# A minibinder against a Micromonospora PfkB domain protein

The target was a carbohydrate kinase PfkB domain-containing protein from Micromonospora sp.

Target sequence: MTFDPNARPAITPDVAQVLPRVERLVRLSDVVKVSDEDLGWYHPGADPVEVARAWTASGPVLVVVTRGADGSVLVRGDEVVTVPGVPVTVADTIGAGDTFMGALIDALVGLGAHGPTARGARRTEPGELRRAASRSASAAAITVSRPGADPPTPAELDAATQAATA

Starting binder sequence: MRRYLRIVAEGGVYGALYRLFGRYIAAVSLDPSFPPLSNPDFLEAFDTREEAERAMKRVIKIARSVFYEDR

Predicted starting complex, target first:
Amino acid sequence: MTFDPNARPAITPDVAQVLPRVERLVRLSDVVKVSDEDLGWYHPGADPVEVARAWTASGPVLVVVTRGADGSVLVRGDEVVTVPGVPVTVADTIGAGDTFMGALIDALVGLGAHGPTARGARRTEPGELRRAASRSASAAAITVSRPGADPPTPAELDAATQAATA
Amino acid sequence: MRRYLRIVAEGGVYGALYRLFGRYIAAVSLDPSFPPLSNPDFLEAFDTREEAERAMKRVIKIARSVFYEDR
């Protein structure tokens, strides 16, 4: 199960009520993706990387902290991998999160971290995880650069990934 | 534009089934504006629609249990 604990203050305004339920779902999850903004709502004043580290100790094999234009950080126990952001002019943010997650899951399946849970990510080499997160950031960047929830095709994503590494 | 193969709402939990990167996606959210106005909370990918539908139902049940049935 891949989980993004989206903060929704308009629906669940009391963090003290919602946080235990969110962290229960984190413990049941294999991979977690969470924005640094949402972590700041759940754990004000805490270092997002340290929260992610504690979460990987509770059940998930991988926690990905997204930082928008500042990129992302992959946390797997004591291992921390930093991924640079993809510069983009934002047109529409709808669909960015599910595109990031979908591209991440697709990359992990391609690496043999497969099944509905993607727990094989525990055994994936750090360089392969970095490339998976970079590809996911590129997918999200393409989606936000154009109107609507319009994710890239695999071919568009391959082309963008190659251009970014050239 | 995303085409949804199925959309369900059960007890404050919202599921959607769609295609992304050549896979069948089971997506679940606690936000009533999903889909399409918010991102999902849960996302799983499968090679078949039947697997994705089973996973969507399972994840809806888990989310309902944790958020609405466990006080």

All structures and binding effects here were predicted rather than measured, and could be mistaken.

## p.Arg2Ile/p.Leu43Phe

Computationally, this mutant bound comparably to the starting binder, which remained the parent sequence. Binder Ile2 traded a salt bridge with target Asp98 for packing and a backbone hydrogen bond to target Ala149. Binder Phe43 kept the strand pairing with target Thr2 and also reached target Gly102. The gains and losses may have cancelled.

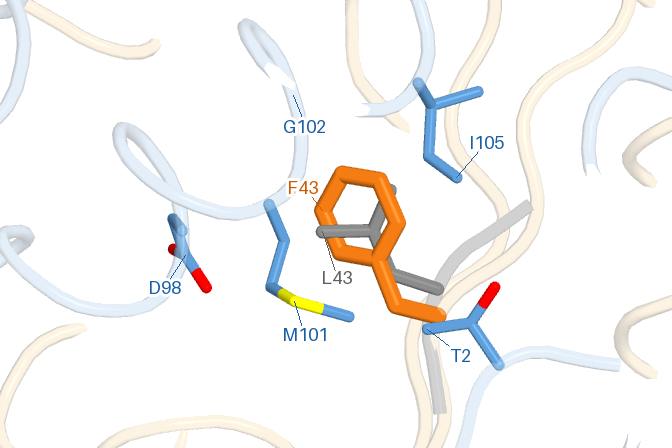
Binder p.Leu43Phe near target Thr2, Met101, Gly102 and Ile105, with the old side chain gray, the new one orange and target residues blue. The close-ups each come from a single predicted structure, whose polar contacts are dashed; the text follows the consensus of the predictions, so the two can differ.

## p.Leu20Met/p.Glu44Asp

With these mutations, the binder ended up with better predicted binding and became the parent sequence. Flexible binder Met20 touched target Thr99 as well as Pro151. Binder Asp44, shorter than glutamate, still lay against target Met1 but added hydrogen bonding to target Thr2. Either change could have supplied the gain.

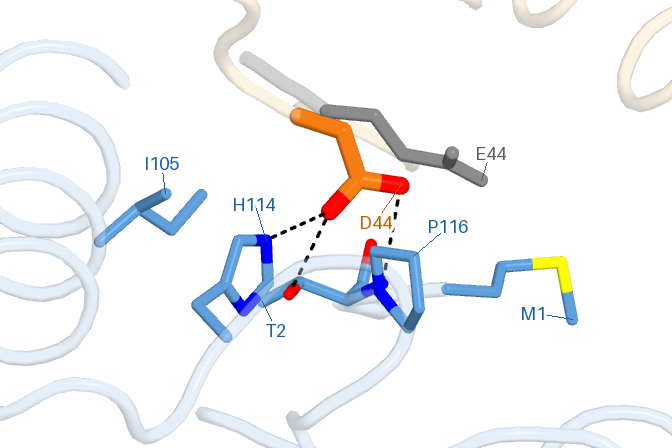
Binder p.Glu44Asp beside target Met1, Thr2 and His114.

## p.Arg23Tyr/p.Asp41Glu/p.Phe42Leu/p.Asp44Tyr

This mutant fell far short of the parent sequence in predicted binding and was discarded. Binder Tyr23 replaced a salt bridge to target Asp106 with a hydrogen bond. Binder Glu41 lost hydrogen bonding to target Asn6, and binder Tyr44 to target Thr2, while binder Leu42 kept its neighbors. The combined polar losses were a plausible cause.

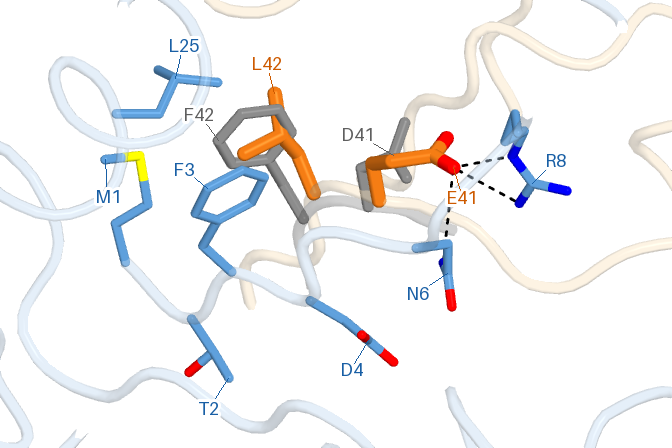
Binder p.Asp41Glu/p.Phe42Leu near target Phe3, Asn6, Arg8 and Leu25.

## p.Arg23Lys/p.Leu30Val/p.Asn39Val/p.Arg58Lys

In the model, this mutant bound less favorably than the parent sequence and was dropped. Binder Lys23, although still positive, missed target Asp106. Binder Val39 had no polar side chain to continue asparagine's hydrogen bonds to the backbone of target Gly95, Gly97 and Asp98. Binder positions 30 and 58 had little or no target contact and probably mattered less.

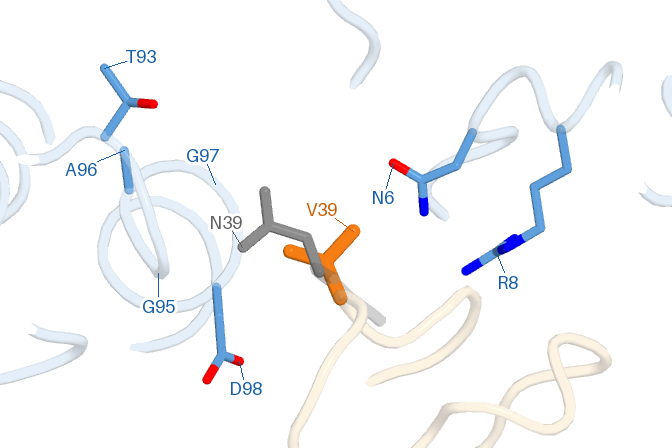
Binder p.Asn39Val beside target Gly95, Gly97 and Asp98.

## p.Leu17Val/p.Asn39Asp

This pair left predicted binding about where it had been, and the parent sequence stood. Binder position 17 had no steady target contact. Binder Asp39 preserved hydrogen bonds to target Gly95 and Gly97, whose backbone NH groups could suit a carboxylate, but brought negative charge close to target Asp98.

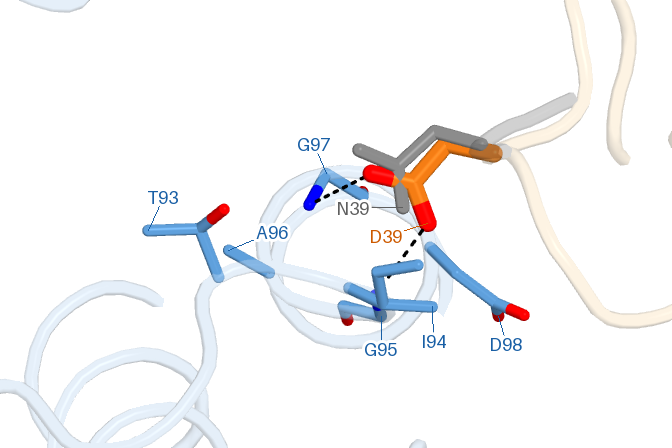
Binder p.Asn39Asp against target Gly95, Gly97 and Asp98.

## p.Arg23His/p.Asn39Asp/p.Leu43Met/p.Val59Ile

This mutant was predicted to outbind the parent sequence and replaced it. Binder His23 held target Asp106 by a hydrogen bond instead of a salt bridge, and binder Asp39 bonded to the backbone of target Gly97 and Asp98. Binder Met43 extended the hydrophobic packing to target Ile105, while binder Ile59 lost touch with target Met1. No single mutation could be credited.

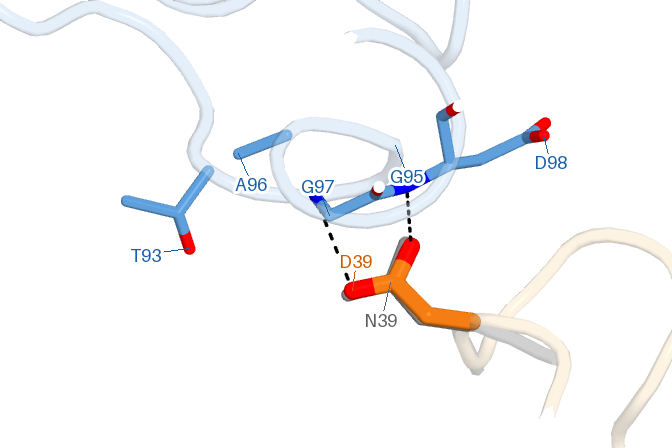
Binder p.Asn39Asp near target Gly95, Ala96, Gly97 and Asp98.

## p.Arg2Ile/p.Leu30Tyr/p.Asp41Glu/p.Asp44Glu

Computed binding was comparable to that of the parent sequence, which was retained. Binder Ile2 again exchanged target Asp98 for Ala149, and binder Tyr30 reached target Leu25. Binder Glu41 kept its links to target Asn6 and Arg8, while binder Glu44 shifted its hydrogen bonding from target Thr2 to Met1. Both acidic positions apparently tolerated extra length here.

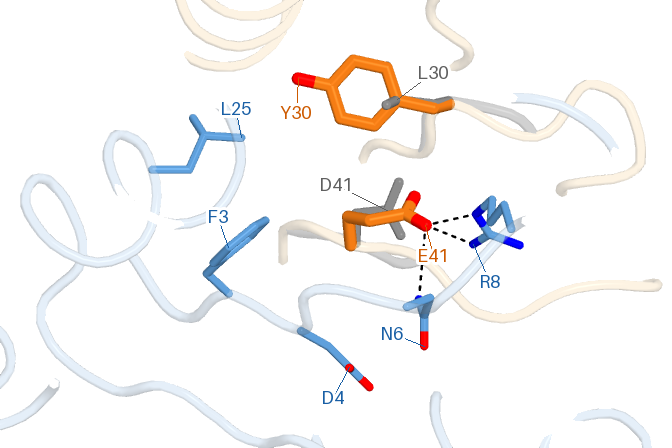
Binder p.Asp41Glu/p.Leu30Tyr with target Asn6, Arg8 and Leu25.

## p.Leu37Ile/p.Ser38Ala/p.Met43Phe/p.Asp44Tyr

These mutations made predicted binding much worse and were rejected. Binder positions 37 and 38 still only grazed the target, and binder Phe43 touched target Gly102 in place of Asp98. Binder Tyr44 gave up hydrogen bonding to target Thr2 for target Gly115. Phenylalanine had been tolerated earlier, whereas tyrosine at 44 had now accompanied two large declines, making it the likelier culprit.

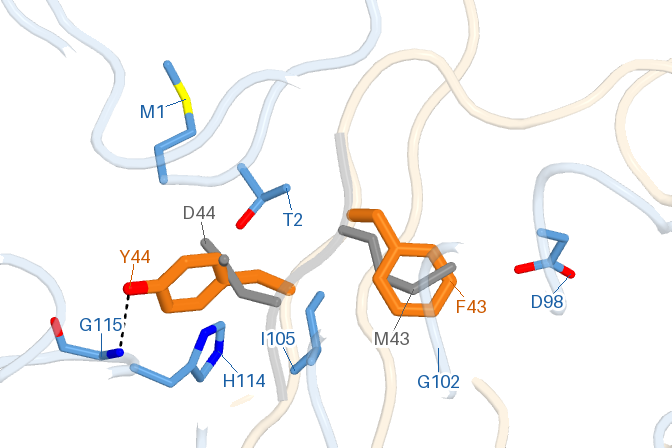
Binder p.Met43Phe/p.Asp44Tyr among target Thr2, Ile105, His114 and Gly115.

## p.Leu37Asn/p.Met43Leu

This mutant underperformed the parent sequence in the prediction and was set aside. Binder Asn37, like leucine, only brushed target Ile94. Binder Leu43 kept its strand pairing but lost target Ile105, suggesting that methionine's longer, unbranched chain fitted this patch better.

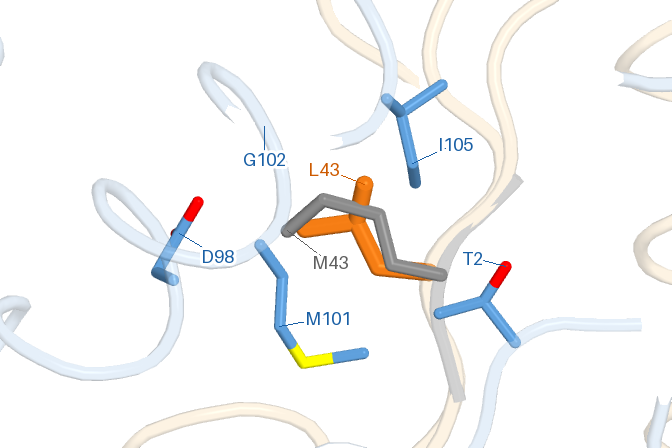
Binder p.Met43Leu facing target Asp98, Met101 and Ile105.

## p.Phe21Arg/p.His23Arg/p.Asp39Asn/p.Met43Leu

Computationally, this mutant compared unfavorably with the parent sequence and was not kept. Binder Arg21 formed a salt bridge with target Asp106 but abandoned phenylalanine's broad packing on target Gly102, Ala103, Pro152, Pro154 and Leu157. Binder Arg23 lost target Asp106, binder Asn39 lost its hydrogen bonds, and binder Leu43 left target Asp98. An exposed ion pair probably could not repay those losses.

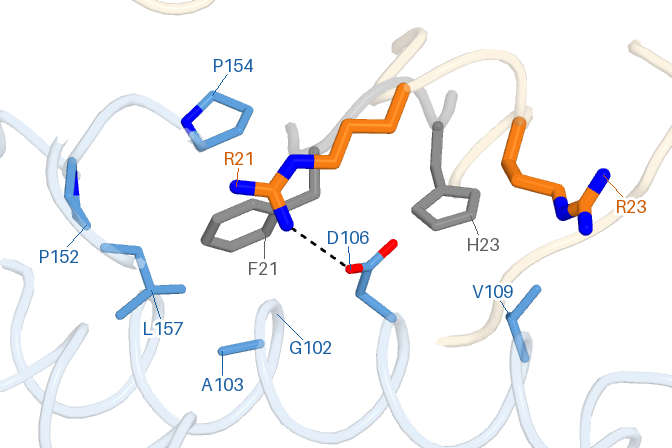
Binder p.Phe21Arg/p.His23Arg near target Ala103, Asp106, Val109 and Leu157.

## p.Met20Arg/p.Asp39Asn

Here the binder was expected to bind about as well as before, so the parent sequence stayed. Binder Arg20 gained a salt bridge to target Asp98 while still lying against target Pro151, so a long charged chain seemed acceptable there. Binder Asn39 kept the hydrogen bond to the backbone of target Asp98 but not Gly97.

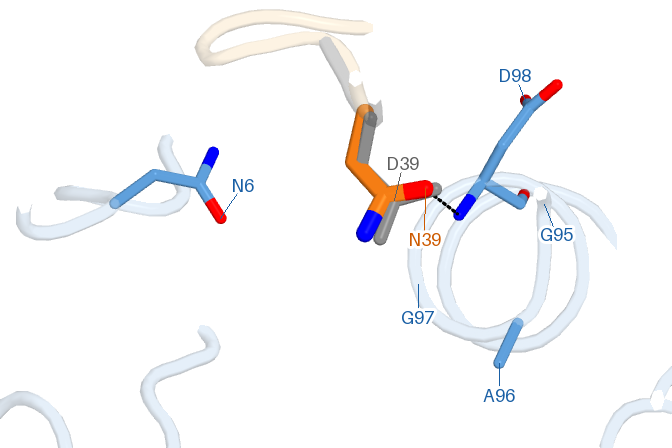
Binder p.Asp39Asn alongside target Gly97 and Asp98.

## p.Leu30His/p.Asp31Gln

This mutant trailed the parent sequence in modelled binding and was discarded. Binder His30 made no steady target contact. Neutral binder Gln31 lost aspartate's salt bridge to target Arg8 and its packing on target Ile11. The backbone of binder Asp39 also released target Arg8, so a looser hold on that arginine was a likely explanation.

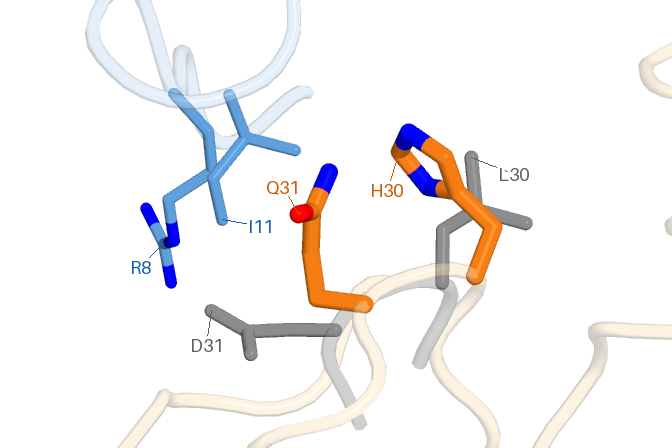
Binder p.Asp31Gln/p.Leu30His next to target Arg8 and Ile11.

## p.Phe42Met/p.Ile62Leu

In the model, this mutant bound more favorably and became the parent sequence. Binder Met42 stayed on target Met1 and Phe3 but withdrew from target Leu25, which binder Leu62 now contacted from the helix. The two may have shared this hydrophobic surface more comfortably. Nearby, binder Asp44 traded hydrogen bonding with target Thr2 for His114.

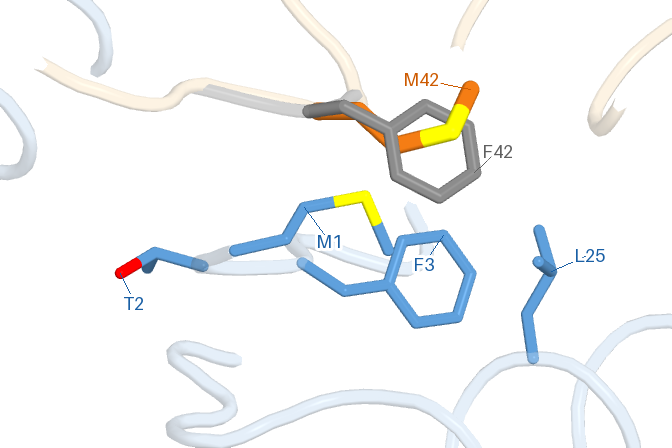
Binder p.Phe42Met with target Met1, Phe3 and Leu25.

## p.Ser38Pro/p.Ser65Glu

This pair weakened predicted binding and was dropped. Binder Pro38 skimmed target Arg8 as serine had, and binder Glu65 lost a faint contact with target Arg24. The contacts did not explain the decline, although proline may have constrained the binder loop.

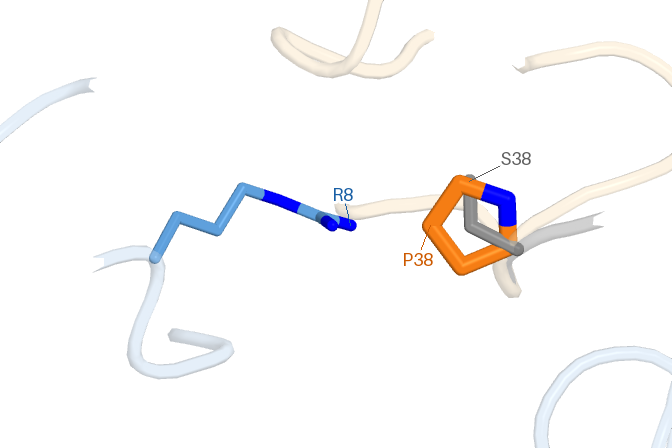
Binder p.Ser38Pro near target Arg8.

## p.Ser29Arg/p.Asp44Ser

This mutant was predicted to lag far behind the parent sequence and was rejected. Binder Arg29 replaced a hydrogen bond to target Arg8 with a meeting of like charges. Small, neutral binder Ser44 lost the hydrogen bonds to target Met1 and His114. Repulsion and lost anchoring could both have contributed.

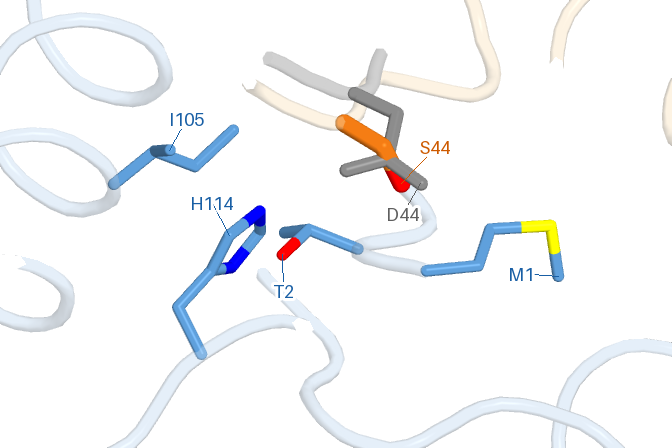
Binder p.Asp44Ser near target Met1, Thr2 and His114.

## p.Phe21Leu/p.Met42His

Computed binding compared unfavorably with the parent sequence, which stayed in place. Binder Leu21 touched target Pro154 but lost target Gly102 and Pro152, perhaps covering less surface than the aromatic ring. Binder His42 kept methionine's neighbors but set a polar group against hydrophobic target Met1 and Phe3.

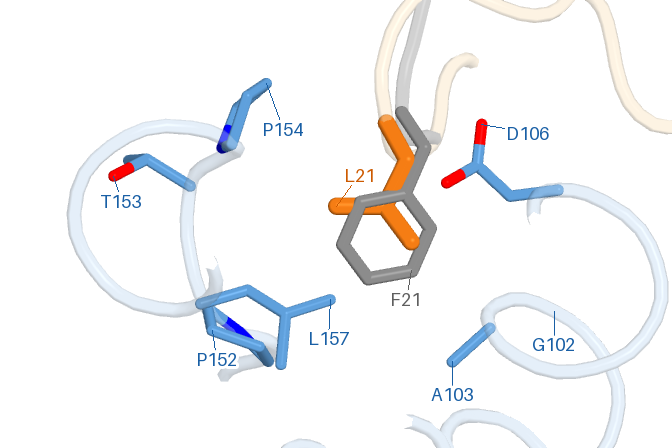
Binder p.Phe21Leu among target Gly102, Ala103, Pro152 and Leu157.

## p.Met20Leu/p.Phe21Arg/p.Asp39Asn/p.Asp44Gln

With these mutations, the binder ended up with poorer predicted binding and was not carried forward. Binder Leu20 lost target Asp98 and Pro151. Binder Arg21 again traded packing for a salt bridge to target Asp106, this time close to positive target Arg135. Binder Asn39 and Gln44 both lost their hydrogen bonds, leaving several possible causes.

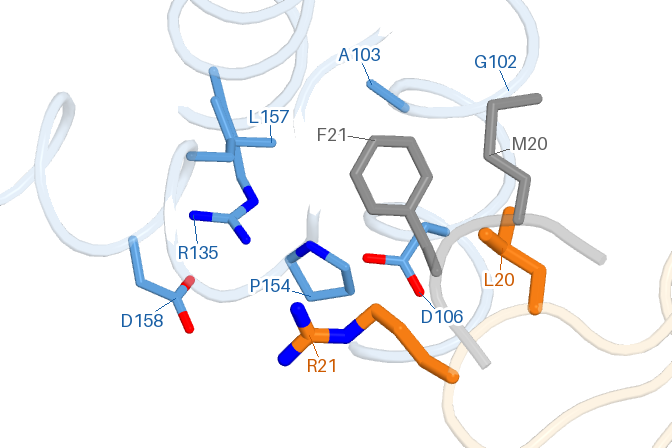
Binder p.Phe21Arg/p.Met20Leu near target Gly102, Asp106 and Arg135.

## p.Leu30Phe/p.Leu37His

This mutant roughly matched the parent sequence in the prediction and did not replace it. Binder Phe30 reached target Leu25, as tyrosine had, and binder His37 remained marginal to target Ile94. Extra aromatic contact at position 30 apparently added little.

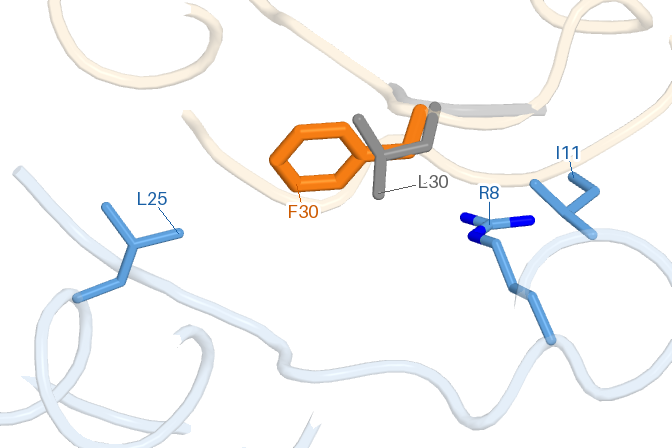
Binder p.Leu30Phe with target Arg8, Ile11 and Leu25.

## p.Met20Leu/p.His23Tyr/p.Met43Ile/p.Leu62Ile

Computationally, this mutant bound far less favorably than the parent sequence and was discarded. Binder Leu20 lost target Asp98 and Gly102, binder Ile43 lost target Asp98, and binder Ile62 drew back from target Leu25. Binder Tyr23 retained histidine's contacts. Changes in side-chain branching may have loosened the packing at several sites at once.

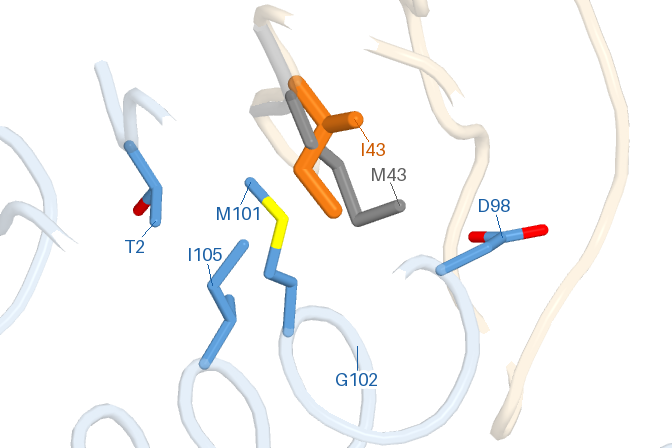
Binder p.Met43Ile facing target Asp98, Met101 and Ile105.

## The final design

The best design came from p.Phe42Met/p.Ile62Leu and also inherited p.Leu20Met/p.Glu44Asp and p.Arg23His/p.Asn39Asp/p.Leu43Met/p.Val59Ile. It was predicted to bind far better than the starting binder, with a confidently modelled interface.

Final binder sequence: MRRYLRIVAEGGVYGALYRMFGHYIAAVSLDPSFPPLSDPDMMDAFDTREEAERAMKRIIKLARSVFYEDR

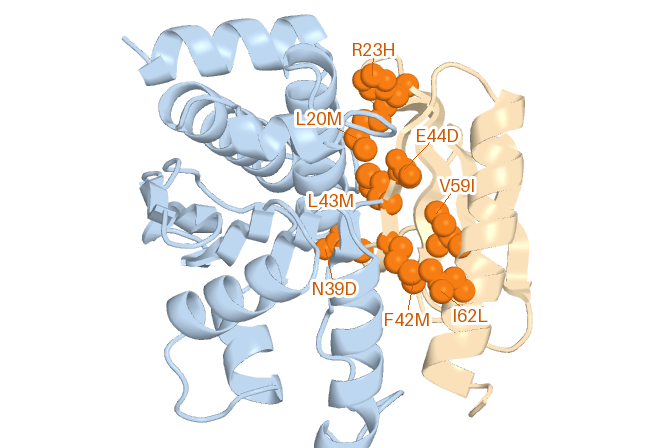
The whole final complex, with the target pale blue, the binder pale orange and side chains that differ from the start as orange spheres.

## What the target wanted from a binder

The predictions favored a binder strand, residues 41 to 45, paired with the target's N-terminus. Along it, they preferred Met42 against target Met1 and Phe3, Met43 against target Met101 and Ile105, and an acid at position 44. Every mutant with tyrosine, serine or glutamine at 44 had poorer predicted binding.

The favored hydrophobic contacts also included binder Phe21 across target Gly102, Ala103, Pro152 and Leu157, and a long side chain, methionine or arginine, at binder position 20. Binder Leu62, Val66 and Phe67 covered target Leu25, although the last two were never varied.

Among polar contacts, the predictions favored binder Ser29, Asp31 and an acid at 41 around target Arg8, aspartate or asparagine at 39 against the backbone of target Gly97 and Asp98, and binder His23 at target Asp106. They argued against adding positive charge beside target Arg8, replacing binder Phe21, or putting valine at 39 or tyrosine at 23. Because every mutant combined mutations, each of these preferences remained an inference.